Biochemist: What is the target, and where does the binder sit?

Structural biologist: It is an MPN domain-containing protein from Sorghum bicolor, possibly just one domain of it. The site is mostly helical, with some loop residues, and a 71-residue minibinder meets it with two helices and a loop. All structures and binding effects here are computed, not measured.

Biochemist: The target sequence is: MGADCRYELAQAAYVKLALHALKHPATAVNGLLVGRLVEPSSSPAVVSVIDAVPLSHHPHHLPLLPTLELALTLVEDHFATQGEGLAVVGYYHANPRCDDTDLPPVAKRVGDHIFRYFPRSAVLLVDNKKLEEAVKGKSRDPVAQLYTRDSSKSWRQAGSDGSSQLVLKEPSTNVVLADHVTTKKWEKIVDFDDHLDDISKDWLNPGLLD

The starting binder is: RRFRELNLSDRQRRRLAVVLIEFLEEAVREGDLELFLEIIAIMRRAGFSEELIEEVIERYGRALRERLASQ

A model of the two together, with the target as the first chain:
Amino acid sequence: MGADCRYELAQAAYVKLALHALKHPATAVNGLLVGRLVEPSSSPAVVSVIDAVPLSHHPHHLPLLPTLELALTLVEDHFATQGEGLAVVGYYHANPRCDDTDLPPVAKRVGDHIFRYFPRSAVLLVDNKKLEEAVKGKSRDPVAQLYTRDSSKSWRQAGSDGSSQLVLKEPSTNVVLADHVTTKKWEKIVDFDDHLDDISKDWLNPGLLD
Amino acid sequence: RRFRELNLSDRQRRRLAVVLIEFLEEAVREGDLELFLEIIAIMRRAGFSEELIEEVIERYGRALRERLASQ
Repeated sequence: MGADCRYELAQAAYVKLALHALKHPATAVNGLLVGRLVEPSSSPAVVSVIDAVPLSHHPHHLPLLPTLELALTLVEDHFATQGEGLAVVGYYHANPRCDDTDLPPVAKRVGDHIFRYFPRSAVLLVDNKKLEEAVKGKSRDPVAQLYTRDSSKSWRQAGSDGSSQLVLKEPSTNVVLADHVTTKKWEKIVDFDDHLDDISKDWLNPGLLD
Repeated sequence: RRFRELNLSDRQRRRLAVVLIEFLEEAVREGDLELFLEIIAIMRRAGFSEELIEEVIERYGRALRERLASQ
């Protein structure tokens, strides 16, 4: 049940999480993945990830589960009005560039929390070296590593056996990302930390990628 | 202006309250003042009434202080 999922990442979700990491290279960032379970009875089941909602770029805010619950409440209610079955389906994390090693304990803790609401949750760890290569046009590979929660309640790296559990829905997505970097779109992306400081800033980033 | 209210519906606020109670109980159980203070801050930002916030502070704040005094 738990490990047999395929995750299809829409261009908007992928570009937003990448831009968020690019905006804050000196700190960790995190955010929510929004989507739906589109073929629950298929094998593998398919989770369509349609958007990413940036949360934090402050180290002290990343581990705060009450703040996460506030964000979950706002995001889930918003997307419930946007389409049938839309929910938070995962979480992304990017380490600071100078300390980019592995999925940190804080990301596992947040993943465990989201898993309570969506048992097929994805956790994506941005790989800063792959992100740099993608922005320079040197790679077509996704810049994020998928982790899924197994029956032992551990977050395990998916696709280490060459399987394609994480797929970009659009093959040209890294080209689109590079174009947005050229136009400096990372400077304009907004996260929940920004929204809490200034309620007029829209952390859903409507129109950012237009 | 230490905070601005977010525009939560009554339904959103009730859902959040259920989860925040779980965190309040954890804060008391662990003697975690910082978690407690963060929960209070979240309640203010989410637009909970000051009457409810005061009741939470009285009940859970008292329990927390007793827990910390026993450490």

Do the binder substitutions L to N at position 8 and R to V at position 45 reduce predicted affinity?

Structural biologist: Yes, greatly. In the starting design, loop residue L8 rests against target L70 and L74, and R45 in helix 2 against target L196. The mutant cannot be placed reliably. Polar asparagine probably suits those leucines poorly, though valine's shorter reach could also matter.

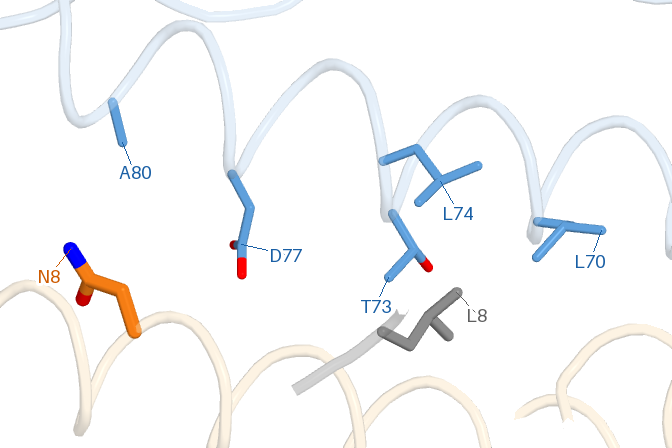
L to N at position 8, overlaid on the earlier pose near target L70 and L74, with the old side chain gray, the new orange and target residues blue. Throughout, dashed lines are the polar contacts of just the one model drawn; only those that persist from model to model count as bonds in the text.

Biochemist: A colleague thinks L to Q at position 16 with E to A at position 38 binds more poorly. Is that the prediction?

Structural biologist: Yes, much more poorly, with no dependable pose. L16 in helix 1 lies against target E69 and L70, while E38 in helix 2 touches target L64 and hydrogen-bonds to T67. Glutamine is less hydrophobic and alanine cannot form that bond, so either could contribute.

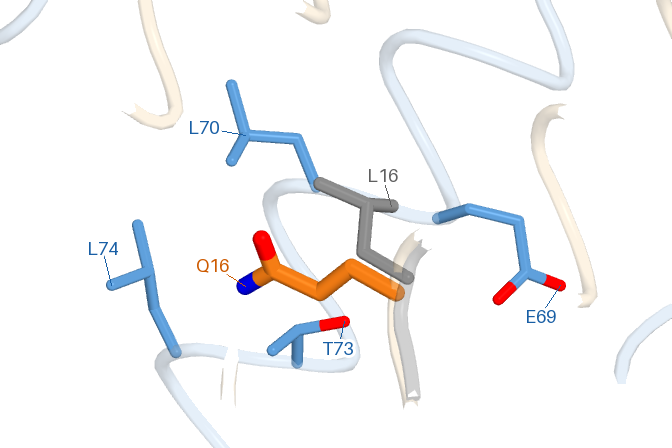
L to Q at position 16, overlaid on the earlier pose near target E69 and L70.

Biochemist: What follows from E to V at position 5 with L to I at position 20?

Structural biologist: Predicted binding weakens, and the pose becomes uncertain. Loop residue E5 only grazes target I199, whereas L20 in helix 1 meets target P66. Isoleucine branches nearer the backbone and may fit less well, but the pair cannot be separated.

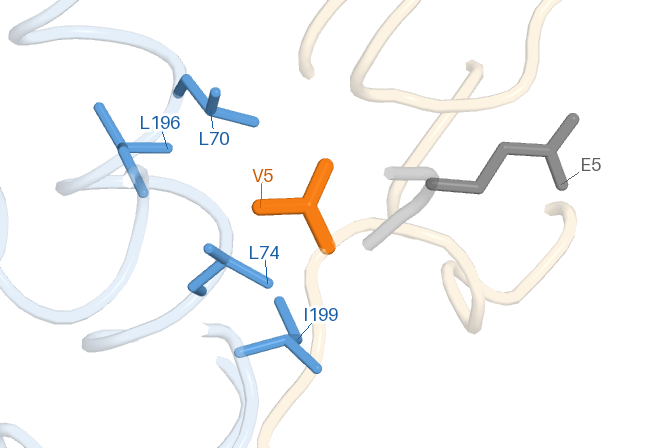
E to V at position 5, overlaid on the earlier pose near target L196 and I199.

Biochemist: Does L to W at position 16 with A to Y at position 46 lower the expected affinity?

Structural biologist: Yes, sharply, and no clear pose emerges. L16 already contacts target L70, which A46 in helix 2 just brushes. Two large rings may crowd that spot.

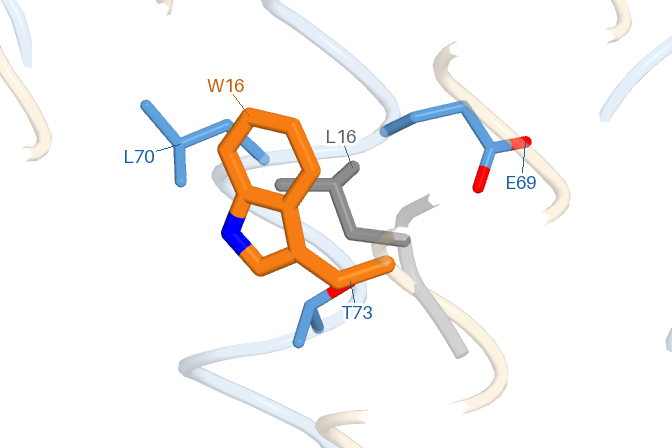
L to W at position 16, overlaid on the earlier pose near target E69, L70 and T73.

Biochemist: My colleague expects weaker binding from E to N at position 5 with L to G at position 16. Does the model agree?

Structural biologist: Yes, far weaker, with no trustworthy placement. E5 is peripheral, so I suspect glycine, which removes the side chain facing target E69 and L70 and may loosen helix 1.

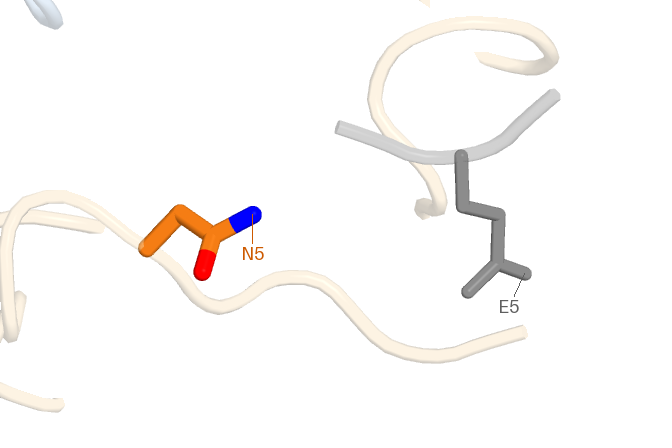
E to N at position 5, overlaid on the earlier pose, with no target residue near enough to draw.

Biochemist: What do L to Q at position 16 and V to R at position 19 do?

Structural biologist: Computed binding becomes much weaker, and the pose is unresolved. Both helix 1 residues originally touch target E69. Arginine could in principle pair with that acid, but any benefit may be swamped by losing leucine's packing.

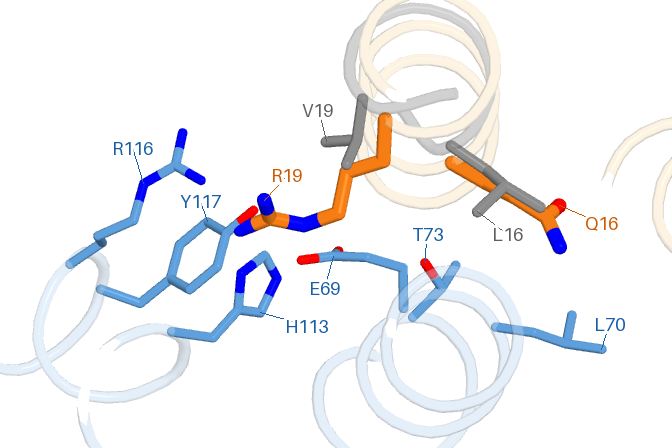
L to Q at position 16 and V to R at position 19, overlaid on the earlier pose near target E69, L70 and Y117.

Biochemist: Is predicted affinity reduced by R to Q at position 4 with I to T at position 39?

Structural biologist: No, it rises greatly, and this mutant becomes the working design. In the loop, R4 hardly reaches target I199, whereas Q4 hydrogen-bonds to the backbone of target D197. In helix 2, T39 keeps only a trace of isoleucine's contact with target P66. The new bond may anchor the loop, though neither substitution is tested alone.

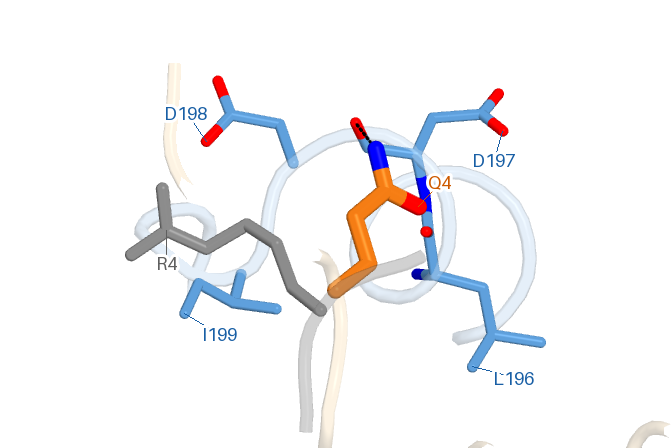
R to Q at position 4, near target D197 and I199.

Biochemist: Would L to E at position 6 with F to L at position 23 bind worse than the working design, as my colleague believes?

Structural biologist: Far worse, the model predicts, and it finds no reliable pose. Loop residue L6 sits against target L70 and I199, an unlikely home for a charge. F23 in helix 1 spans target L65, P66, E69 and H113, which the smaller leucine may not cover.

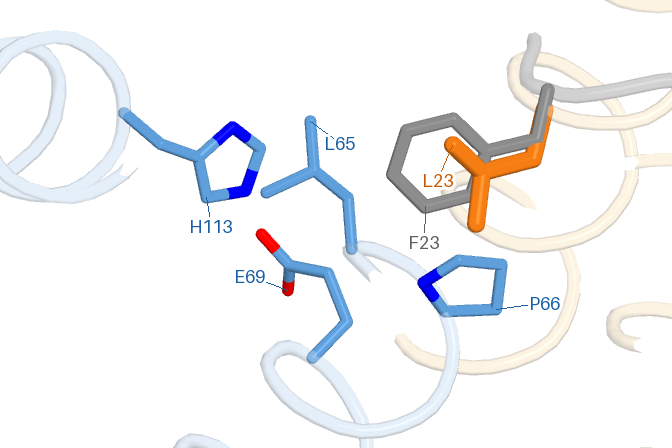
F to L at position 23, overlaid on the earlier pose near target L65, P66, E69 and H113.

Biochemist: What is the consequence of L to K at position 35 with I to W at position 42?

Structural biologist: Predicted binding falls steeply. Both helix 2 positions lose target P66: K35 finds no lasting partner, and W42 keeps target T67 and L70 while adding L196. Binder R15 gains target T73, but binder L8, Q12 and E38 lose packing, suggesting a disturbed fit.

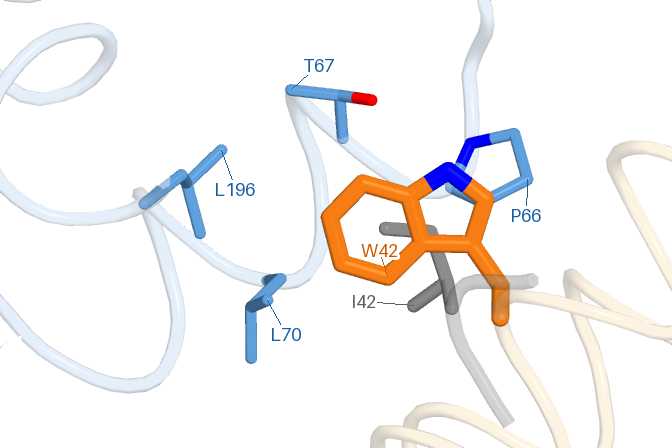
I to W at position 42, near target P66, T67, L70 and L196.

Biochemist: Do E to Q at position 5 and V to K at position 19 cost any affinity?

Structural biologist: No, predicted affinity rises, and both are carried forward. Position 5 has no persistent contact either way. K19 keeps valine's contact with target E69 and also reaches Y117. Its length and positive charge may suit that acidic neighborhood, though its share is not isolated.

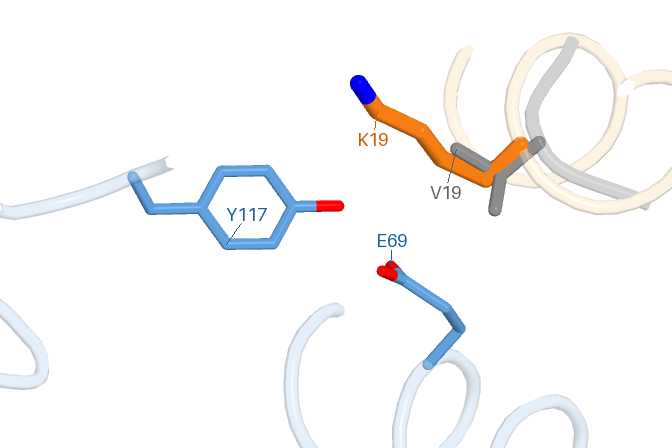
V to K at position 19, near target E69 and Y117.

Biochemist: Is my colleague right that L to M at position 8 with E to V at position 38 binds more poorly?

Structural biologist: No, it is predicted to bind more strongly and becomes the working design. Flexible M8 retains target L70 and L74 and adds T73. V38 retains target L64 and adds P66. Both plausibly extend the nonpolar packing.

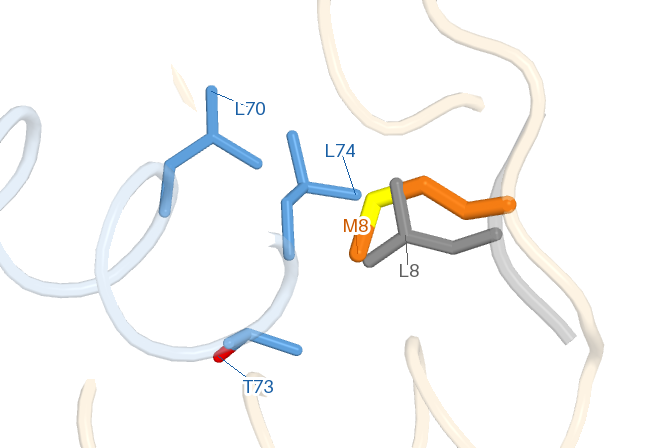
L to M at position 8, near target L70, T73 and L74.

Biochemist: What results from M to L at position 8 with A to P at position 46?

Structural biologist: Much weaker modelled binding. L8 loses target L70, which P46, like alanine, only skims. Binder R45 picks up that leucine, but binder L6 loses target L196 and R15 its salt bridge to target D77. Earlier working designs tolerate L8, so proline may be distorting helix 2.

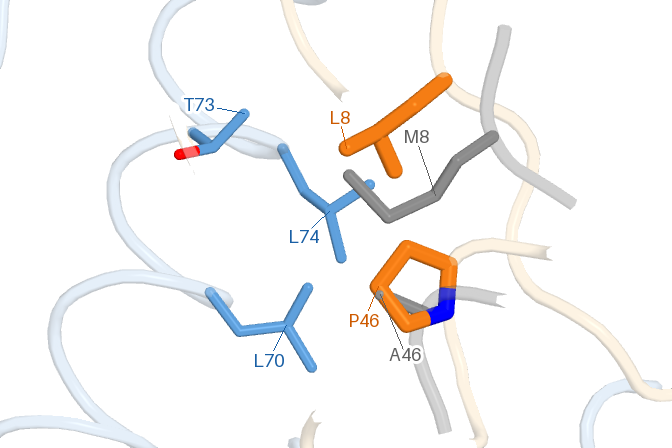
M to L at position 8 and A to P at position 46, near target L70, T73 and L74.

Biochemist: Does K to P at position 19 with E to R at position 55 reduce affinity?

Structural biologist: No, the prediction is about the same, and the working design stays. P19 keeps target E69 but loses Y117, so that contact seems dispensable. Position 55, in helix 3, has no regular target partner before or after. The contacts do not explain why a helical proline is tolerated.

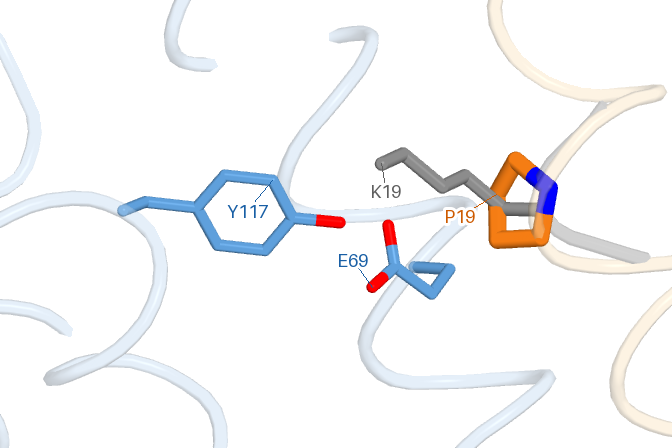
K to P at position 19, near target E69 and Y117.

Biochemist: My colleague suspects L to A at position 16 with K to T at position 19 weakens binding. Your opinion?

Structural biologist: The prediction agrees, by a wide margin. A16 gives up leucine's packing and merely grazes target E69 and T73. T19 loses target Y117, and binder F23 loses target E69. Since the proline mutant manages without Y117, shrinking position 16 is the likelier cause.

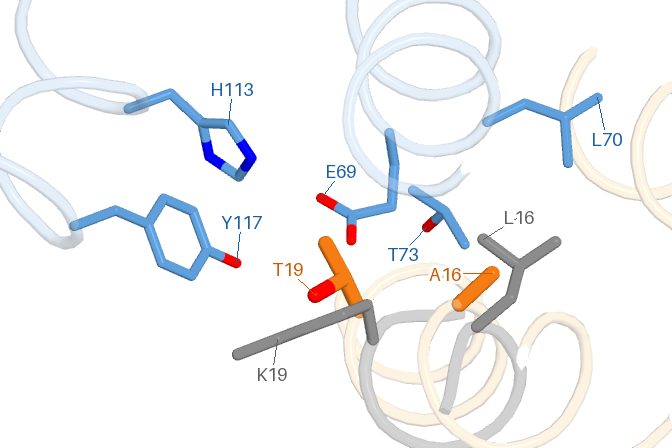
L to A at position 16 and K to T at position 19, near target E69, L70 and Y117.

Biochemist: How do T to W at position 39 and R to F at position 45 affect binding?

Structural biologist: It is computed to be far weaker, with no convincing pose. T39 sits just at the edge of target P66, where tryptophan may be too bulky. R45 now lies against target L196 and hydrogen-bonds to its backbone, a bond phenylalanine's side chain cannot make.

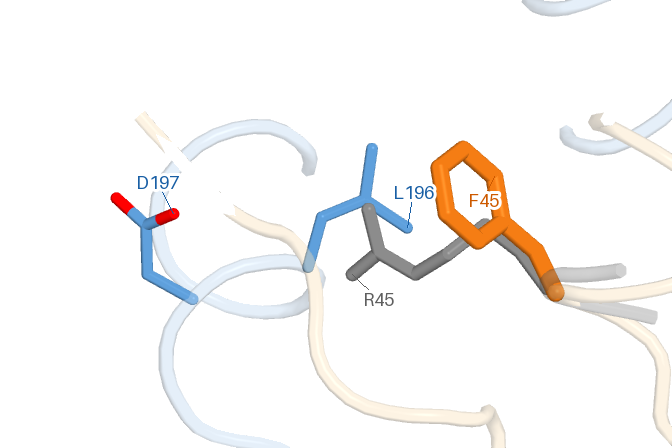
R to F at position 45, overlaid on the earlier pose near target L196 and D197.

Biochemist: Does L to Y at position 20 with F to M at position 23 lower predicted affinity?

Structural biologist: Yes, substantially. Y20 leaves target P66 and scarcely meets L70, while M23 keeps P66 but loses target L65 and E69. Binder K19 gains a salt bridge to E69 but loses target Y117, and binder V38 loses target L64. The added charge pair apparently cannot replace the lost packing.

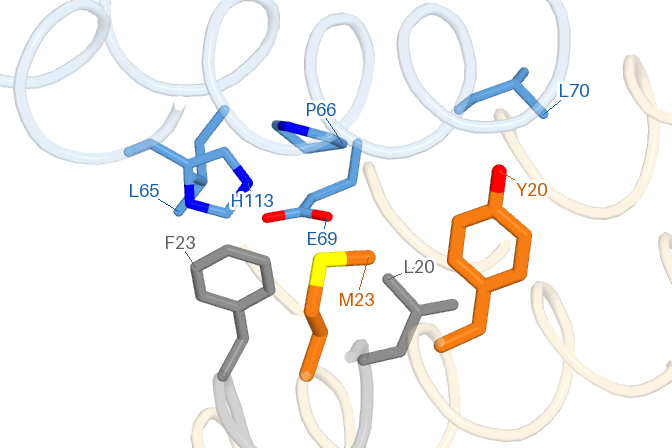
L to Y at position 20 and F to M at position 23, near target L65, P66, E69 and L70.

Biochemist: Does Q to Y at position 12 with I to L at position 42 bind more poorly, as my colleague thinks?

Structural biologist: Yes, much more poorly in the model, and in a different pose. Q12 in helix 1 touches target T73 and hydrogen-bonds to D77. Y12 instead contacts target L74 and H195, hydrogen-bonding to H195 and W203. L42 loses target P66 and only brushes T67, L70 and L196. The new bonds seem not to repay the lost fit.

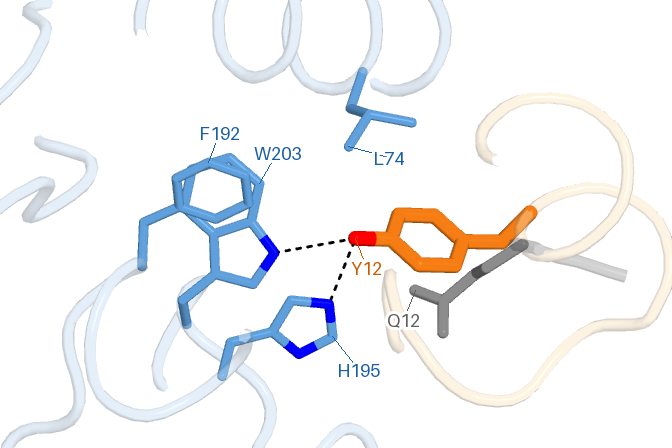
Q to Y at position 12, with the old binder overlaid on the new pose, near target L74, H195 and W203.

Biochemist: Which design is best overall?

Structural biologist: The one carrying Q4, Q5, M8, K19, V38 and T39. It is predicted to bind far better than the start, with a confidently modelled interface.

Its sequence is: RRFQQLNMSDRQRRRLAVKLIEFLEEAVREGDLELFLVTIAIMRRAGFSEELIEEVIERYGRALRERLASQ

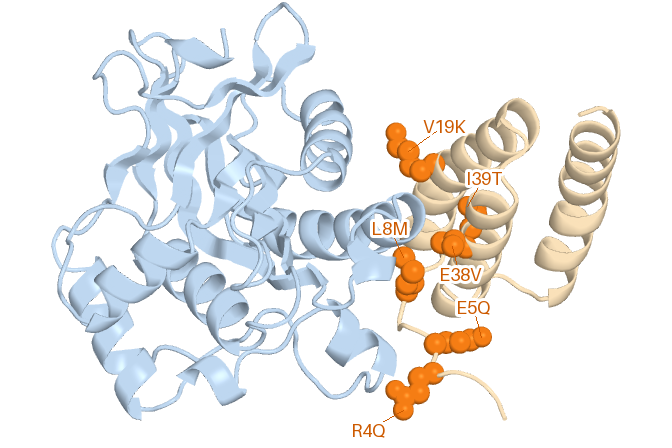
The final complex, with the target pale blue, the binder pale orange and side chains that differ from the start as orange spheres.

Biochemist: What does this target want from a binder?

Structural biologist: The predictions favor well-fitted hydrophobic side chains around target P66 and L70: binder L6, M8, L16, L20, F23, L35, V38 and I42. Around them, they favor polar partners, with binder Q12 and R15 meeting target D77, R45 bonding to the backbone of target L196, and Q4 to the nearby loop backbone, at target I199 in the final model. Position 19 is more permissive.

Because substitutions come in pairs, individual blame is tentative. Still, the predictions argue against polar or charged residues in the hydrophobic patch, replacing L16 or F23, bulky rings at positions 12, 20, 39, 42, 45 or 46, and proline at 46.